# Substitutions in a minibinder against a tetratricopeptide repeat protein

A phenylalanine, set among aliphatic side chains on a helix, distinguished the site on the target, a tetratricopeptide repeat protein from Alphaproteobacteria. The starting design was a helical minibinder of 76 residues. All structures and binding effects were model predictions, and experiments might show otherwise.

Target sequence: MIKHKSEPIISHNSWDALMVLAFFLIDAQRVEKALSILKGMHHINDQDEQVHKLLAYGHFQNGDAAQCLSHIDQFYKLIDDKQAIDGLEILRARALALQGDLQKAQDILERINKG

Starting binder: MSKELKELLIKIFEKFLDRVNEPVSEKEENLMPGPPLRFRRKIKKIMAKGPDRKKEAIKVFKDLLDEVDKDEEDDN

The two are predicted to dock like this:
């Protein structure tokens, strides 16, 4: 049937649809199912930085700081503009704190605060 | 996608509809890439017409699920 024509992501792009579904599963605290979708997307195409961002967050919610940090690093390798993104650096600091590396976590937060 | 996962996703979406007018948490906003953000805005617009618009919102979500099934068929 006819889809909403004003929204390009809903017309025929199943990749974006999977991302919407993964986000909804994270929102509903079904993180393991969201990770299953995101890992499948990553297996098909490992070059999508937005998938890595969601993987990082999902792994952090599951308490897997190592996977969170790995996907943050992969996100930065994939973007053209290597500028730090405050939201993602805060997530990095939280993952480092989860591992007990409080000094690195604090250094990150001070850099963000200094601007 | 399995029928069981589809049914789960529809149930999750129905619960989302019950709270769509509530404020979004800062965590959700920080995570929200463009596609989920645009989809949420579309659903809020549909639901703003009245609570009886649930069927229309669910249809939009089912169309999204059908996009995923279309790709799985193509991958075979």
């Amino acid at each position: 049937m006819i889809k909403h024509k004003s929204e390009p992501i809903i017309s025929h792009n199943s990749w974006d649809a999977l991302m919407v579904l993964a986000f909804f599963l994270i929102d509903a605290q079904r993180v393991e199912k969201a990770l299953s979708i995101l890992k499948g997307m990553h297996h098909i195409n490992d070059q999508d930085e937005q998938v890595h961002k969601l993987l990082a967050y999902g792994h952090f919610q599951n308490g897997d700081a190592a996977q969170c940090l790995s996907h943050i690093d992969q996100f930065y390798k994939l973007i053209d503009d290597k500028q730090a993104i405050d939201g993602l650096e805060i997530l990095r600091a939280r993952a480092l704190a989860l591992q007990g590396d409080l000094q690195k976590a604090q250094d990150i937060l001070e850099r963000i605060n200094k601007g | 996608m399995s029928k069981e996962l589809k049914e789960l996703l529809i149930k999750i979406f129905e619960k989302f509809l019950d709270r769509v007018n509530e404020p979004v948490s800062e965590k959700e906003e920080n995570l929200m890439p463009g596609p989920p953000l645009r989809f949420r805005r579309k659903i809020k617009k549909i639901m703003a017409k009245g609570p009886d618009r649930k069927k229309e919102a669910i249809k939009v979500f089912k169309d999204l699920l059908d996009e995923v099934d279309k790709d799985e068929e193509d991958d075979n």

Each step modified the template, meaning the best design up to that point. Residues belong to the binder unless assigned to the target.

## Arg38 to Glu and Asp71 to Glu

The first step combined Arg38 to Glu, at a helix 3 position without steady target contact, with Asp71 to Glu in helix 4, where the aspartate hydrogen-bonded to target Ser14. With both substitutions, predicted binding came out about equal to that of the starting design, which remained the template. Glu71 kept the hydrogen bond and rested against the serine, although Phe61, Leu64 and Leu65 lost contact with target Leu21.

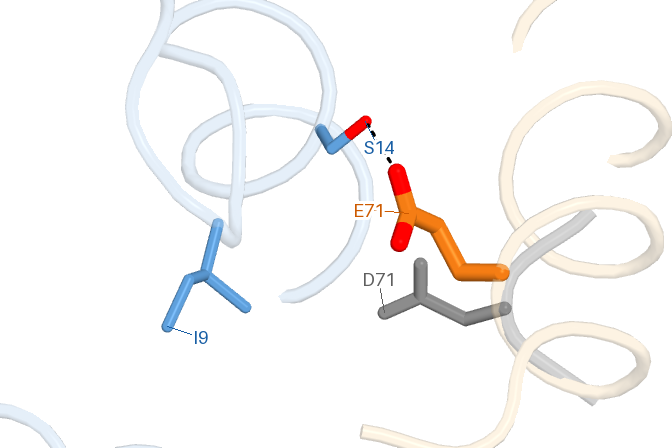
Asp71 to Glu, with the old side chain in gray, the new one in orange, and target Ile9 and Ser14 in blue. Dashes in these pictures mark polar contacts in a single prediction; the text counts only contacts that most of the models share.

## Phe39 to Tyr

Phe39, in helix 3, lay against target Val20 and Phe24. Under its substitution to Tyr, the interface was predicted to weaken, and the template was kept. The variant could not be placed confidently on the target. The added hydroxyl may have been costly to bury among nonpolar side chains.

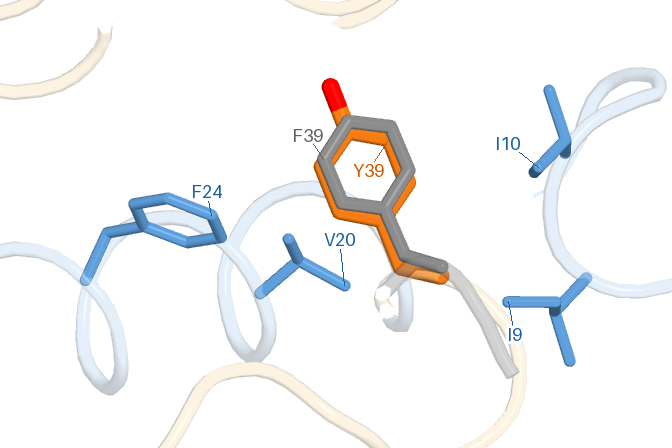
Phe39 to Tyr, overlaid on the template's pose beside target Val20 and Phe24.

## Pro35 to Trp

Pro35, near the beginning of helix 3, touched target Asp16. The predicted outcome of Pro35 to Trp for target engagement was a loss, so proline stayed. No reliable pose emerged. The indole may have been too large, or the rigid proline may have helped shape the start of the helix.

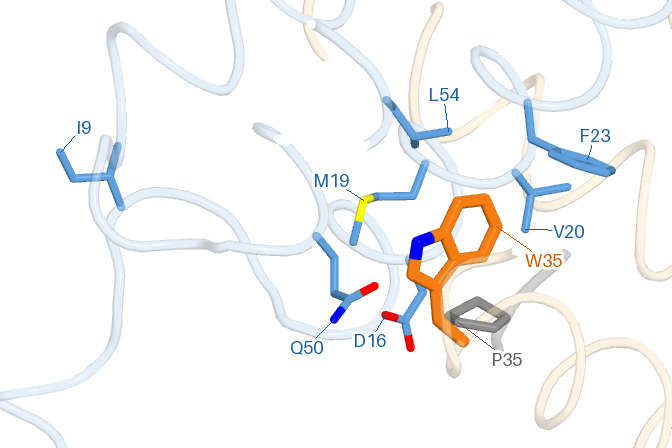
Pro35 to Trp, with target residues including Asp16, Met19 and Val20.

## Asn30 to Asp and Gly34 to Glu

Asn30 to Asp in helix 2 and Gly34 to Glu in helix 3 replaced two residues with no lasting target contact. Computationally, the binder carrying both bound far more favorably than the starting design, and it became the template.

Asp30 settled against target Ile85 and Gly87, hydrogen-bonded to that glycine's backbone, and used its own backbone to bond to target Lys53. The backbone of Glu34 bonded to target Gln50, while Leu31 gained contacts with target Leu88 and Leu91. The new hydrogen bonds probably anchored this segment where its leucine could reach a hydrophobic patch, but neither substitution could be credited alone.

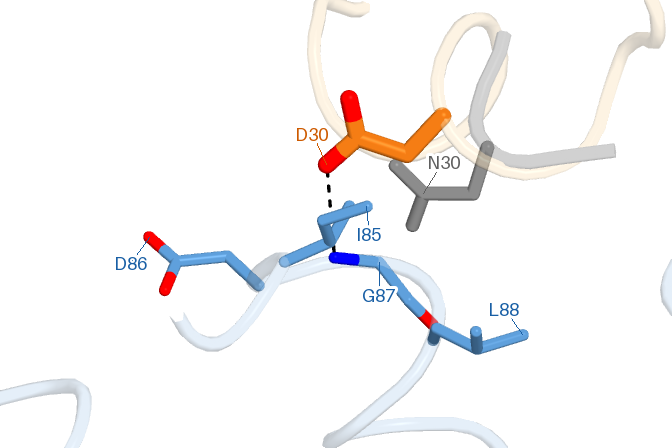
Asn30 to Asp beside target Ile85, Asp86, Gly87 and Leu88, with the earlier binder overlaid on the new pose.

## Val68 to Ala

Val68, in helix 4, nestled against target Ala17, Leu18 and Leu21. What Val68 to Ala did was sharply reduce predicted binding, and it was discarded. Alanine reached only target Leu21 and the binder shifted. Met1 and Leu5 gained contacts, but Lys27 left target Ile90, and Asp30 left target Lys53 and Ile85. Valine's two extra carbons apparently helped hold the whole binder in register.

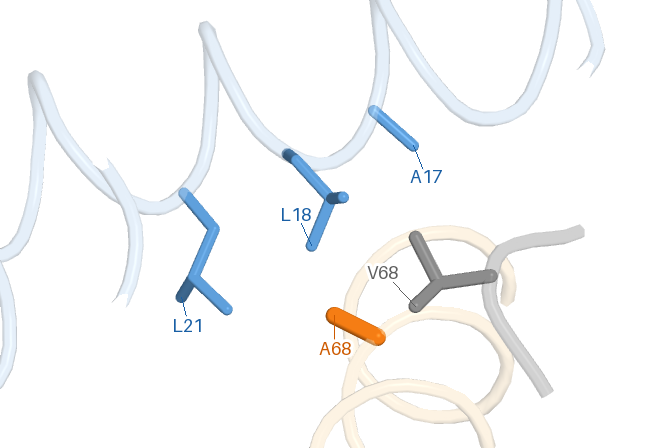
Val68 to Ala beside target Ala17, Leu18 and Leu21.

## Glu14 to Lys

Glu14 to Lys reversed a charge in helix 1, at a position with no persistent target contact. When it was modeled, the complex was greatly destabilized, and the template stood. The variant had no dependable pose. Contacts did not explain the loss, though altered electrostatics within the binder may have contributed.

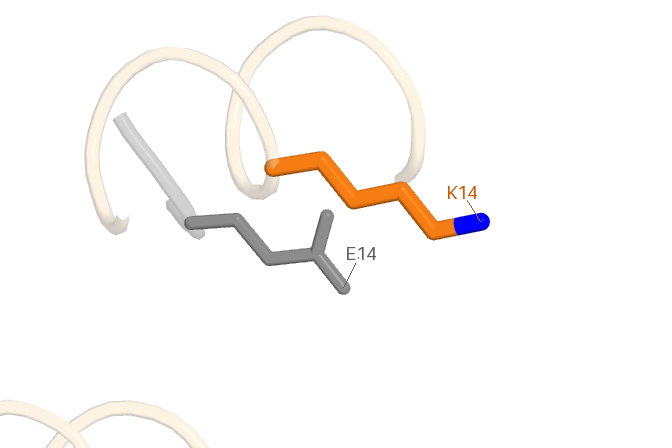
Glu14 to Lys, overlaid on the template's pose, with no target residue near enough to draw.

## Glu67 to Tyr

Glu67, in helix 4, leaned on target Asn13. With Glu67 to Tyr, predicted binding came out far weaker than for the template, so glutamate was retained. The variant's placement was uncertain, but a bulky aromatic ring may have suited this polar edge less well than a flexible carboxylate side chain.

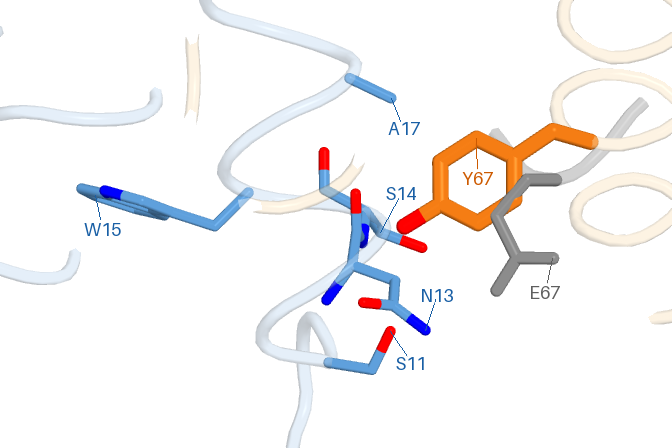
Glu67 to Tyr, overlaid on the template's pose near target Asn13, Ser14 and Trp15.

## Phe13 to Met and Val68 to Phe

Phe13 to Met altered a helix 1 contact with target Phe24, while Val68 to Phe enlarged the residue facing target Ala17, Leu18 and Leu21. Under this pair, the modeled interface became much weaker, and neither was adopted. Met13 still met target Phe24, but Ile12 no longer did, and Phe68 lacked the contact with target Ala17. Together with the alanine result, this suggested a valine-sized space at position 68, although Met13 could have shared responsibility.

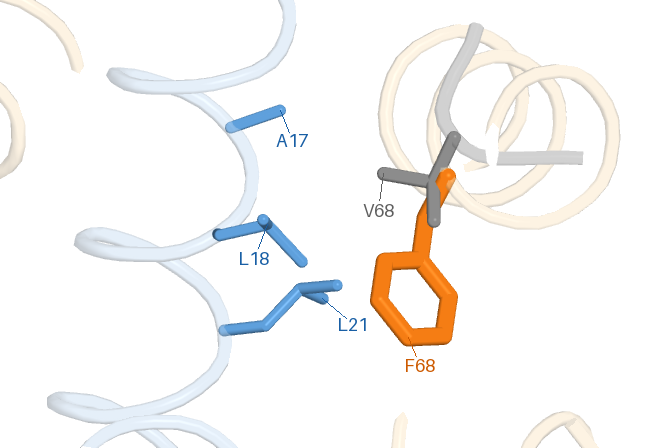
Val68 to Phe beside target Ala17, Leu18 and Leu21.

## Glu14 to Lys and Asp63 to Lys

Glu14 to Lys was next paired with Asp63 to Lys in helix 4, neither acid having steadily touched the target. The computed outcome for engagement was a large loss, leaving the template unchanged. Neither lysine found a steady partner, and the binder moved, gaining contacts through Leu31 and Pro33 while losing others at Lys27 and Asp30. Because Lys14 alone had been damaging, Lys63 could not be judged separately.

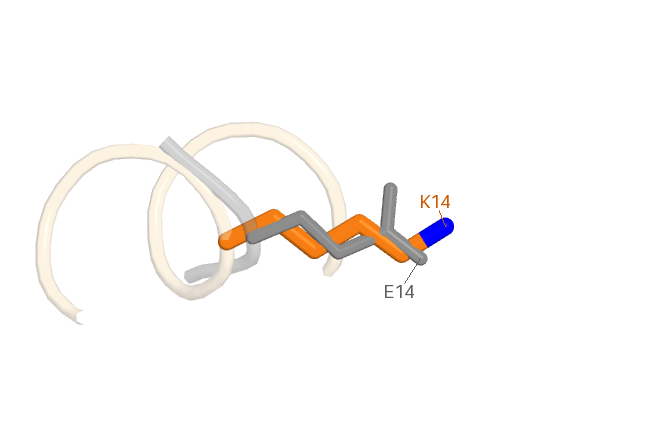
Glu14 to Lys, with the template overlaid on the new pose and no target residue within drawing range.

## Pro36 to Phe

Pro36, in helix 3, contacted target Met19, Val20 and Phe23. Computationally, the binder carrying Pro36 to Phe bound much more favorably than the template and replaced it.

Phe36 exchanged target Met19 for target Phe24, so that it touched both of the target's adjacent phenylalanines as well as the valine. Pro33 gained target Phe23 and lost target Gln50, while the backbones of Met32 and Glu67 formed hydrogen bonds to target Lys53 and Ser14, respectively. The larger ring probably covered aromatic surface that proline had been too small to reach.

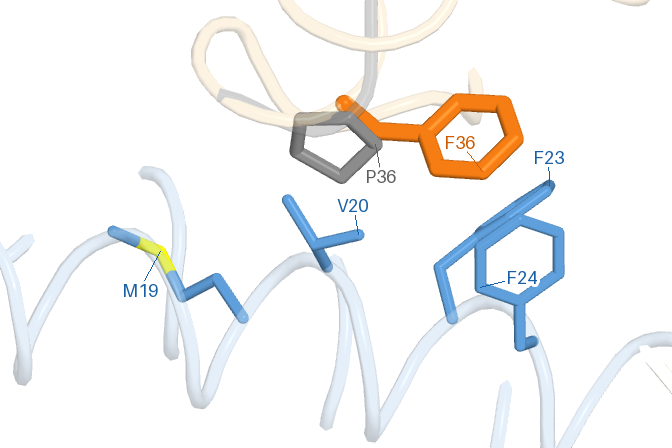
Pro36 to Phe among target Met19, Val20, Phe23 and Phe24.

## Phe16 to Tyr

Phe16, in helix 1, rested on target Phe24. Phe16 to Tyr essentially left predicted binding as it was and was not carried forward. Tyrosine preserved the aromatic contact, suggesting room for a hydroxyl here, although Leu64 lost touch with target Leu21.

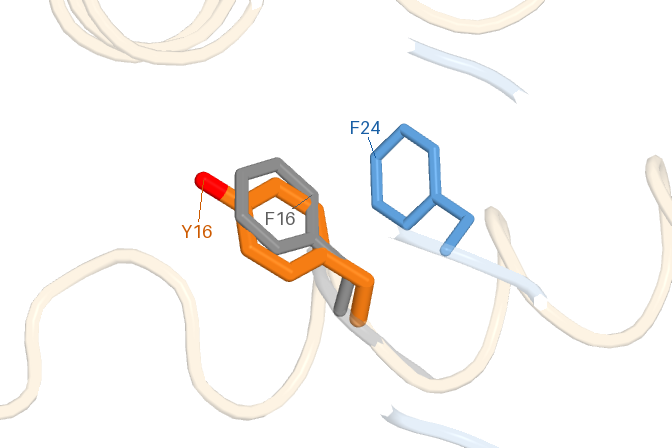
Phe16 to Tyr beside target Phe24.

## Lys27 to Glu and Met32 to Arg

Lys27 to Glu changed a helix 2 residue touching target Asp86 and Ile90. Met32 to Arg changed a loop residue that lay on target Phe23 and bonded through its backbone to target Lys53. When the pair was modeled, the stability of the complex was largely unaffected, and the template was kept.

Glu27 touched target Gly87 and Ile90 but brought a like charge near target Asp86, and Phe36 lost target Val20. Arg32 kept both of methionine's interactions, plausibly because its aliphatic stem offered similar packing and the hydrogen bond needed only backbone.

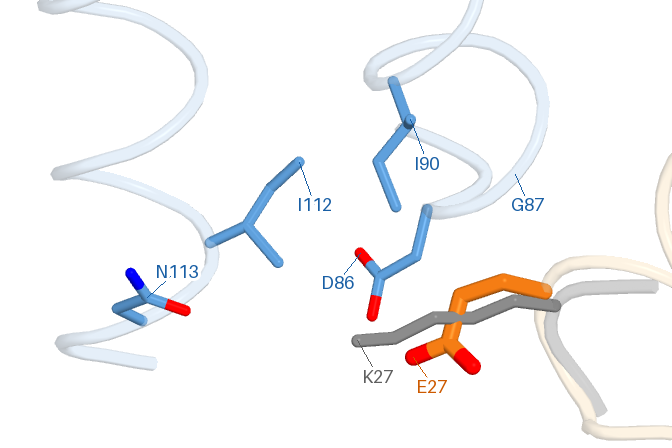
Lys27 to Glu near target Asp86, Gly87 and Ile90.

## Asp71 to Leu

Asp71 by now touched target Ile10 and Ser14, hydrogen-bonding to the latter and to the backbone of target Ser11. With Asp71 to Leu, expected binding came out about level with the template, which was retained. Leucine gave up the hydrogen bonds but contacted target Ile10, Ser14 and Leu18, and Val68 regained target Leu21. Added nonpolar packing may have offset the polar losses.

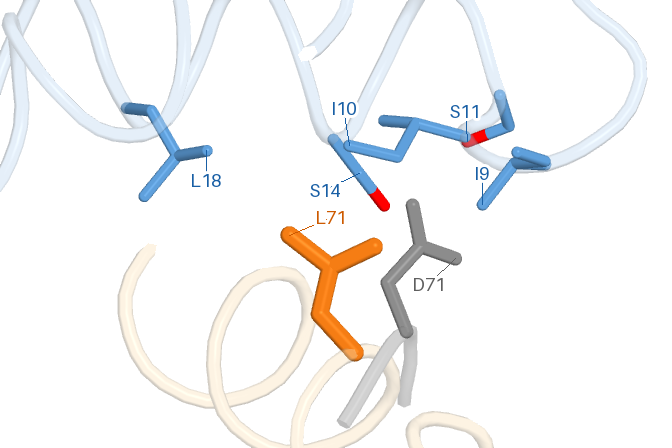
Asp71 to Leu near target Ile10, Ser11, Ser14 and Leu18.

## Asn76 to Asp

Asn76, the C-terminal residue, had no regular contact with the target. Under Asn76 to Asp, the predicted interface became neither appreciably stronger nor weaker, and asparagine stayed. Aspartate was equally unengaged, which probably explained the indifference.

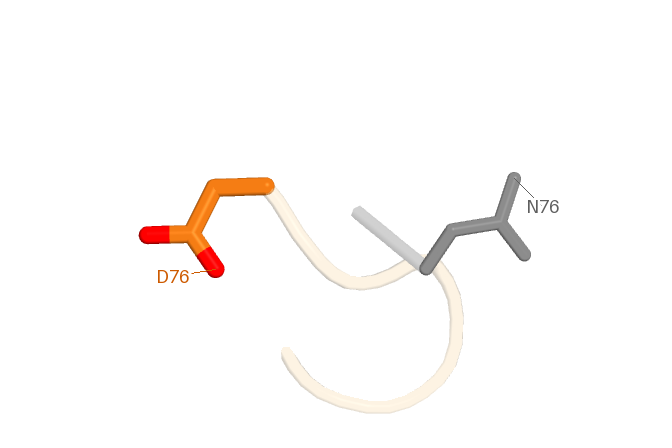
Asn76 to Asp, with the template overlaid on the new pose and no target residue close enough to show.

## Phe13 to Met and Leu31 to Asp

Phe13 to Met, opposite target Phe24, was combined with Leu31 to Asp in helix 2, where leucine contacted target Tyr57, Leu88 and Leu91. The predicted outcome for engagement was a loss, and the pair was dropped. Met13 kept its contact. Asp31 touched and hydrogen-bonded to target Tyr57 but left both target leucines. Placing a charge on this hydrophobic patch was a likely cost, though the methionine's share was unknown.

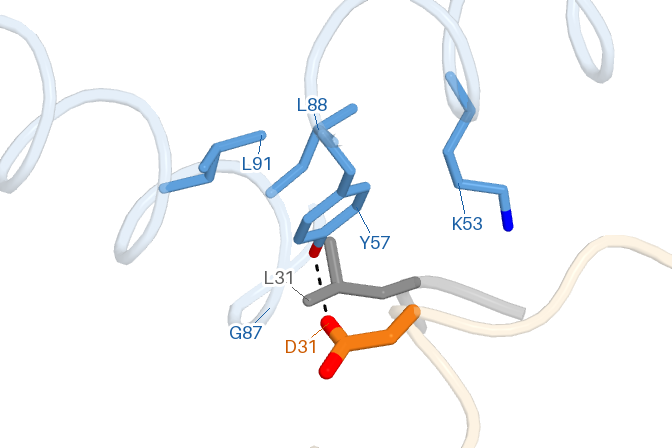
Leu31 to Asp near target Tyr57, Leu88 and Leu91.

## Leu5 to Phe and Phe39 to Trp

Leu5 to Phe enlarged a helix 1 residue that only grazed target Leu25 and Lys33, and Phe39 to Trp enlarged one lying on target Val20 and Phe24. Computationally, this binder bound unfavorably compared with the template and was set aside.

Phe5 met target Lys33, and Trp39 kept only target Val20. Glu67 gained interactions, but Leu8 lost target Arg30 and Lys33, and Leu9 lost target Leu25. Either larger ring might have disturbed the seating of helix 1.

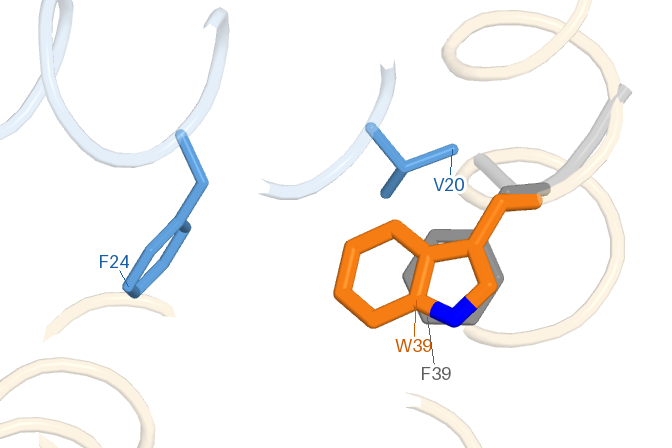
Phe39 to Trp beside target Val20 and Phe24.

## Phe16 to Ile

Phe16 to Ile exchanged a ring touching target Phe24 for a branched aliphatic side chain. Its effect was to reduce predicted binding greatly, so the template stood. Ile16 still reached target Phe24, but Phe36 no longer did, and Leu8 left target Arg30 and Lys33, while Glu67 gained a hydrogen bond to target Ser14. Since tyrosine had been tolerated, a flat ring here probably supported the surrounding packing.

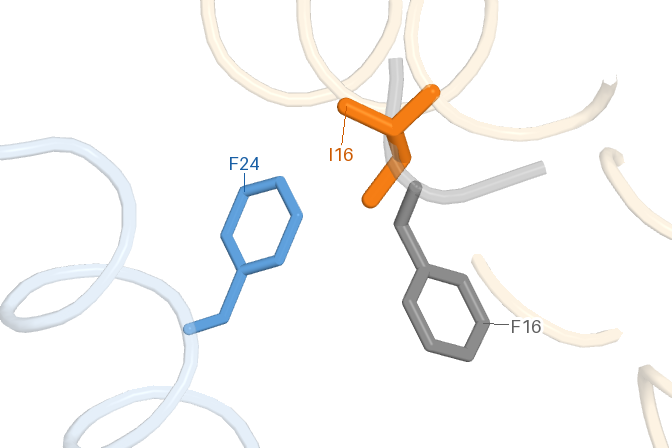
Phe16 to Ile beside target Phe24.

## Lys27 to Arg and Leu65 to Phe

Lys27 to Arg conserved the charge of a residue touching target Asp86 and Ile90, while Leu65 to Phe altered a helix 4 contact with target Leu21. When both were modeled, the complex was about as stable as before, and neither was adopted. Arg27 kept only target Ile90, and both Phe65 and Met1 touched target Leu21. Phe36 lost target Val20, and Glu67 lost its backbone bond to target Ser14. Together with the glutamate variant, this suggested that charge mattered little at position 27.

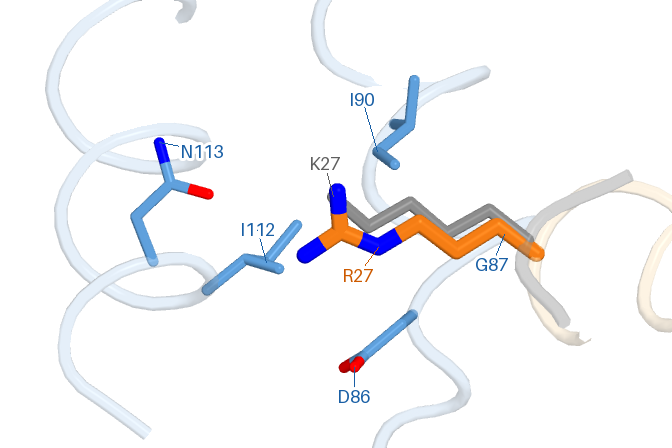
Lys27 to Arg near target Asp86, Gly87 and Ile90.

## Phe39 to Leu

Phe39 to Leu shortened a side chain that bridged target Val20 and Phe24. With this substitution, predicted binding came out about equal to that of the template, which was kept. Leucine contacted only target Phe24, implying that a moderately sized nonpolar group could suffice without an aromatic ring.

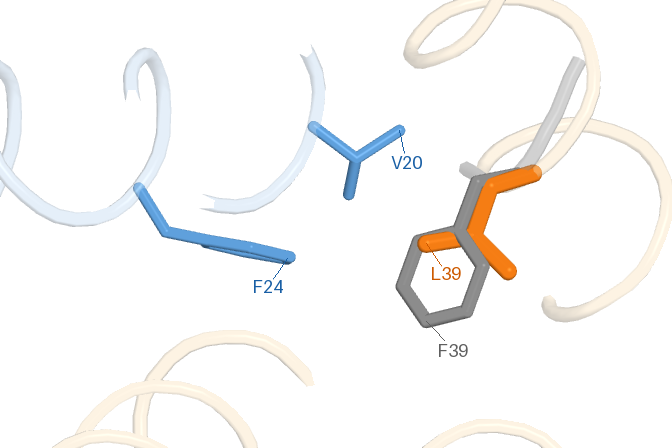
Phe39 to Leu beside target Val20 and Phe24.

## The resulting design

The best design carried Asn30 to Asp, Gly34 to Glu and Pro36 to Phe. It was predicted to bind far better than the starting design, with a confidently modeled interface.

Final binder: MSKELKELLIKIFEKFLDRVNEPVSEKEEDLMPEPFLRFRRKIKKIMAKGPDRKKEAIKVFKDLLDEVDKDEEDDN

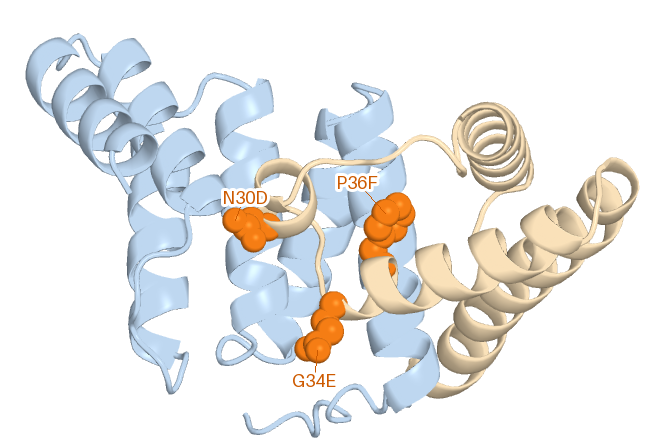
The whole final complex, with the target in pale blue, the binder in pale orange and the substituted side chains as orange spheres.

The predictions favored a hydrophobic cluster around target Phe24, formed by Ile12, Phe13, Phe16, Phe36, Phe39 and Phe61. Position 36 did better with phenylalanine than proline, position 16 appeared to need an aromatic ring, and position 39 accepted phenylalanine or leucine. On one flank, the models favored Asp30 and Glu34 together as hydrogen-bonding anchors, with a nonpolar Leu31 against target Tyr57, Leu88 and Leu91. On the other, they favored valine at 68 and glutamate at 67, while position 71 accepted an acid or leucine.

The predictions disfavored tyrosine at 39 or 67, tryptophan at 35, isoleucine at 16, alanine at 68, and lysine at 14 despite its lack of target contact. Less certainly, because each was tested only alongside another substitution, they also argued against a charge at 31, methionine at 13 and added bulk at 5, 39 or 68.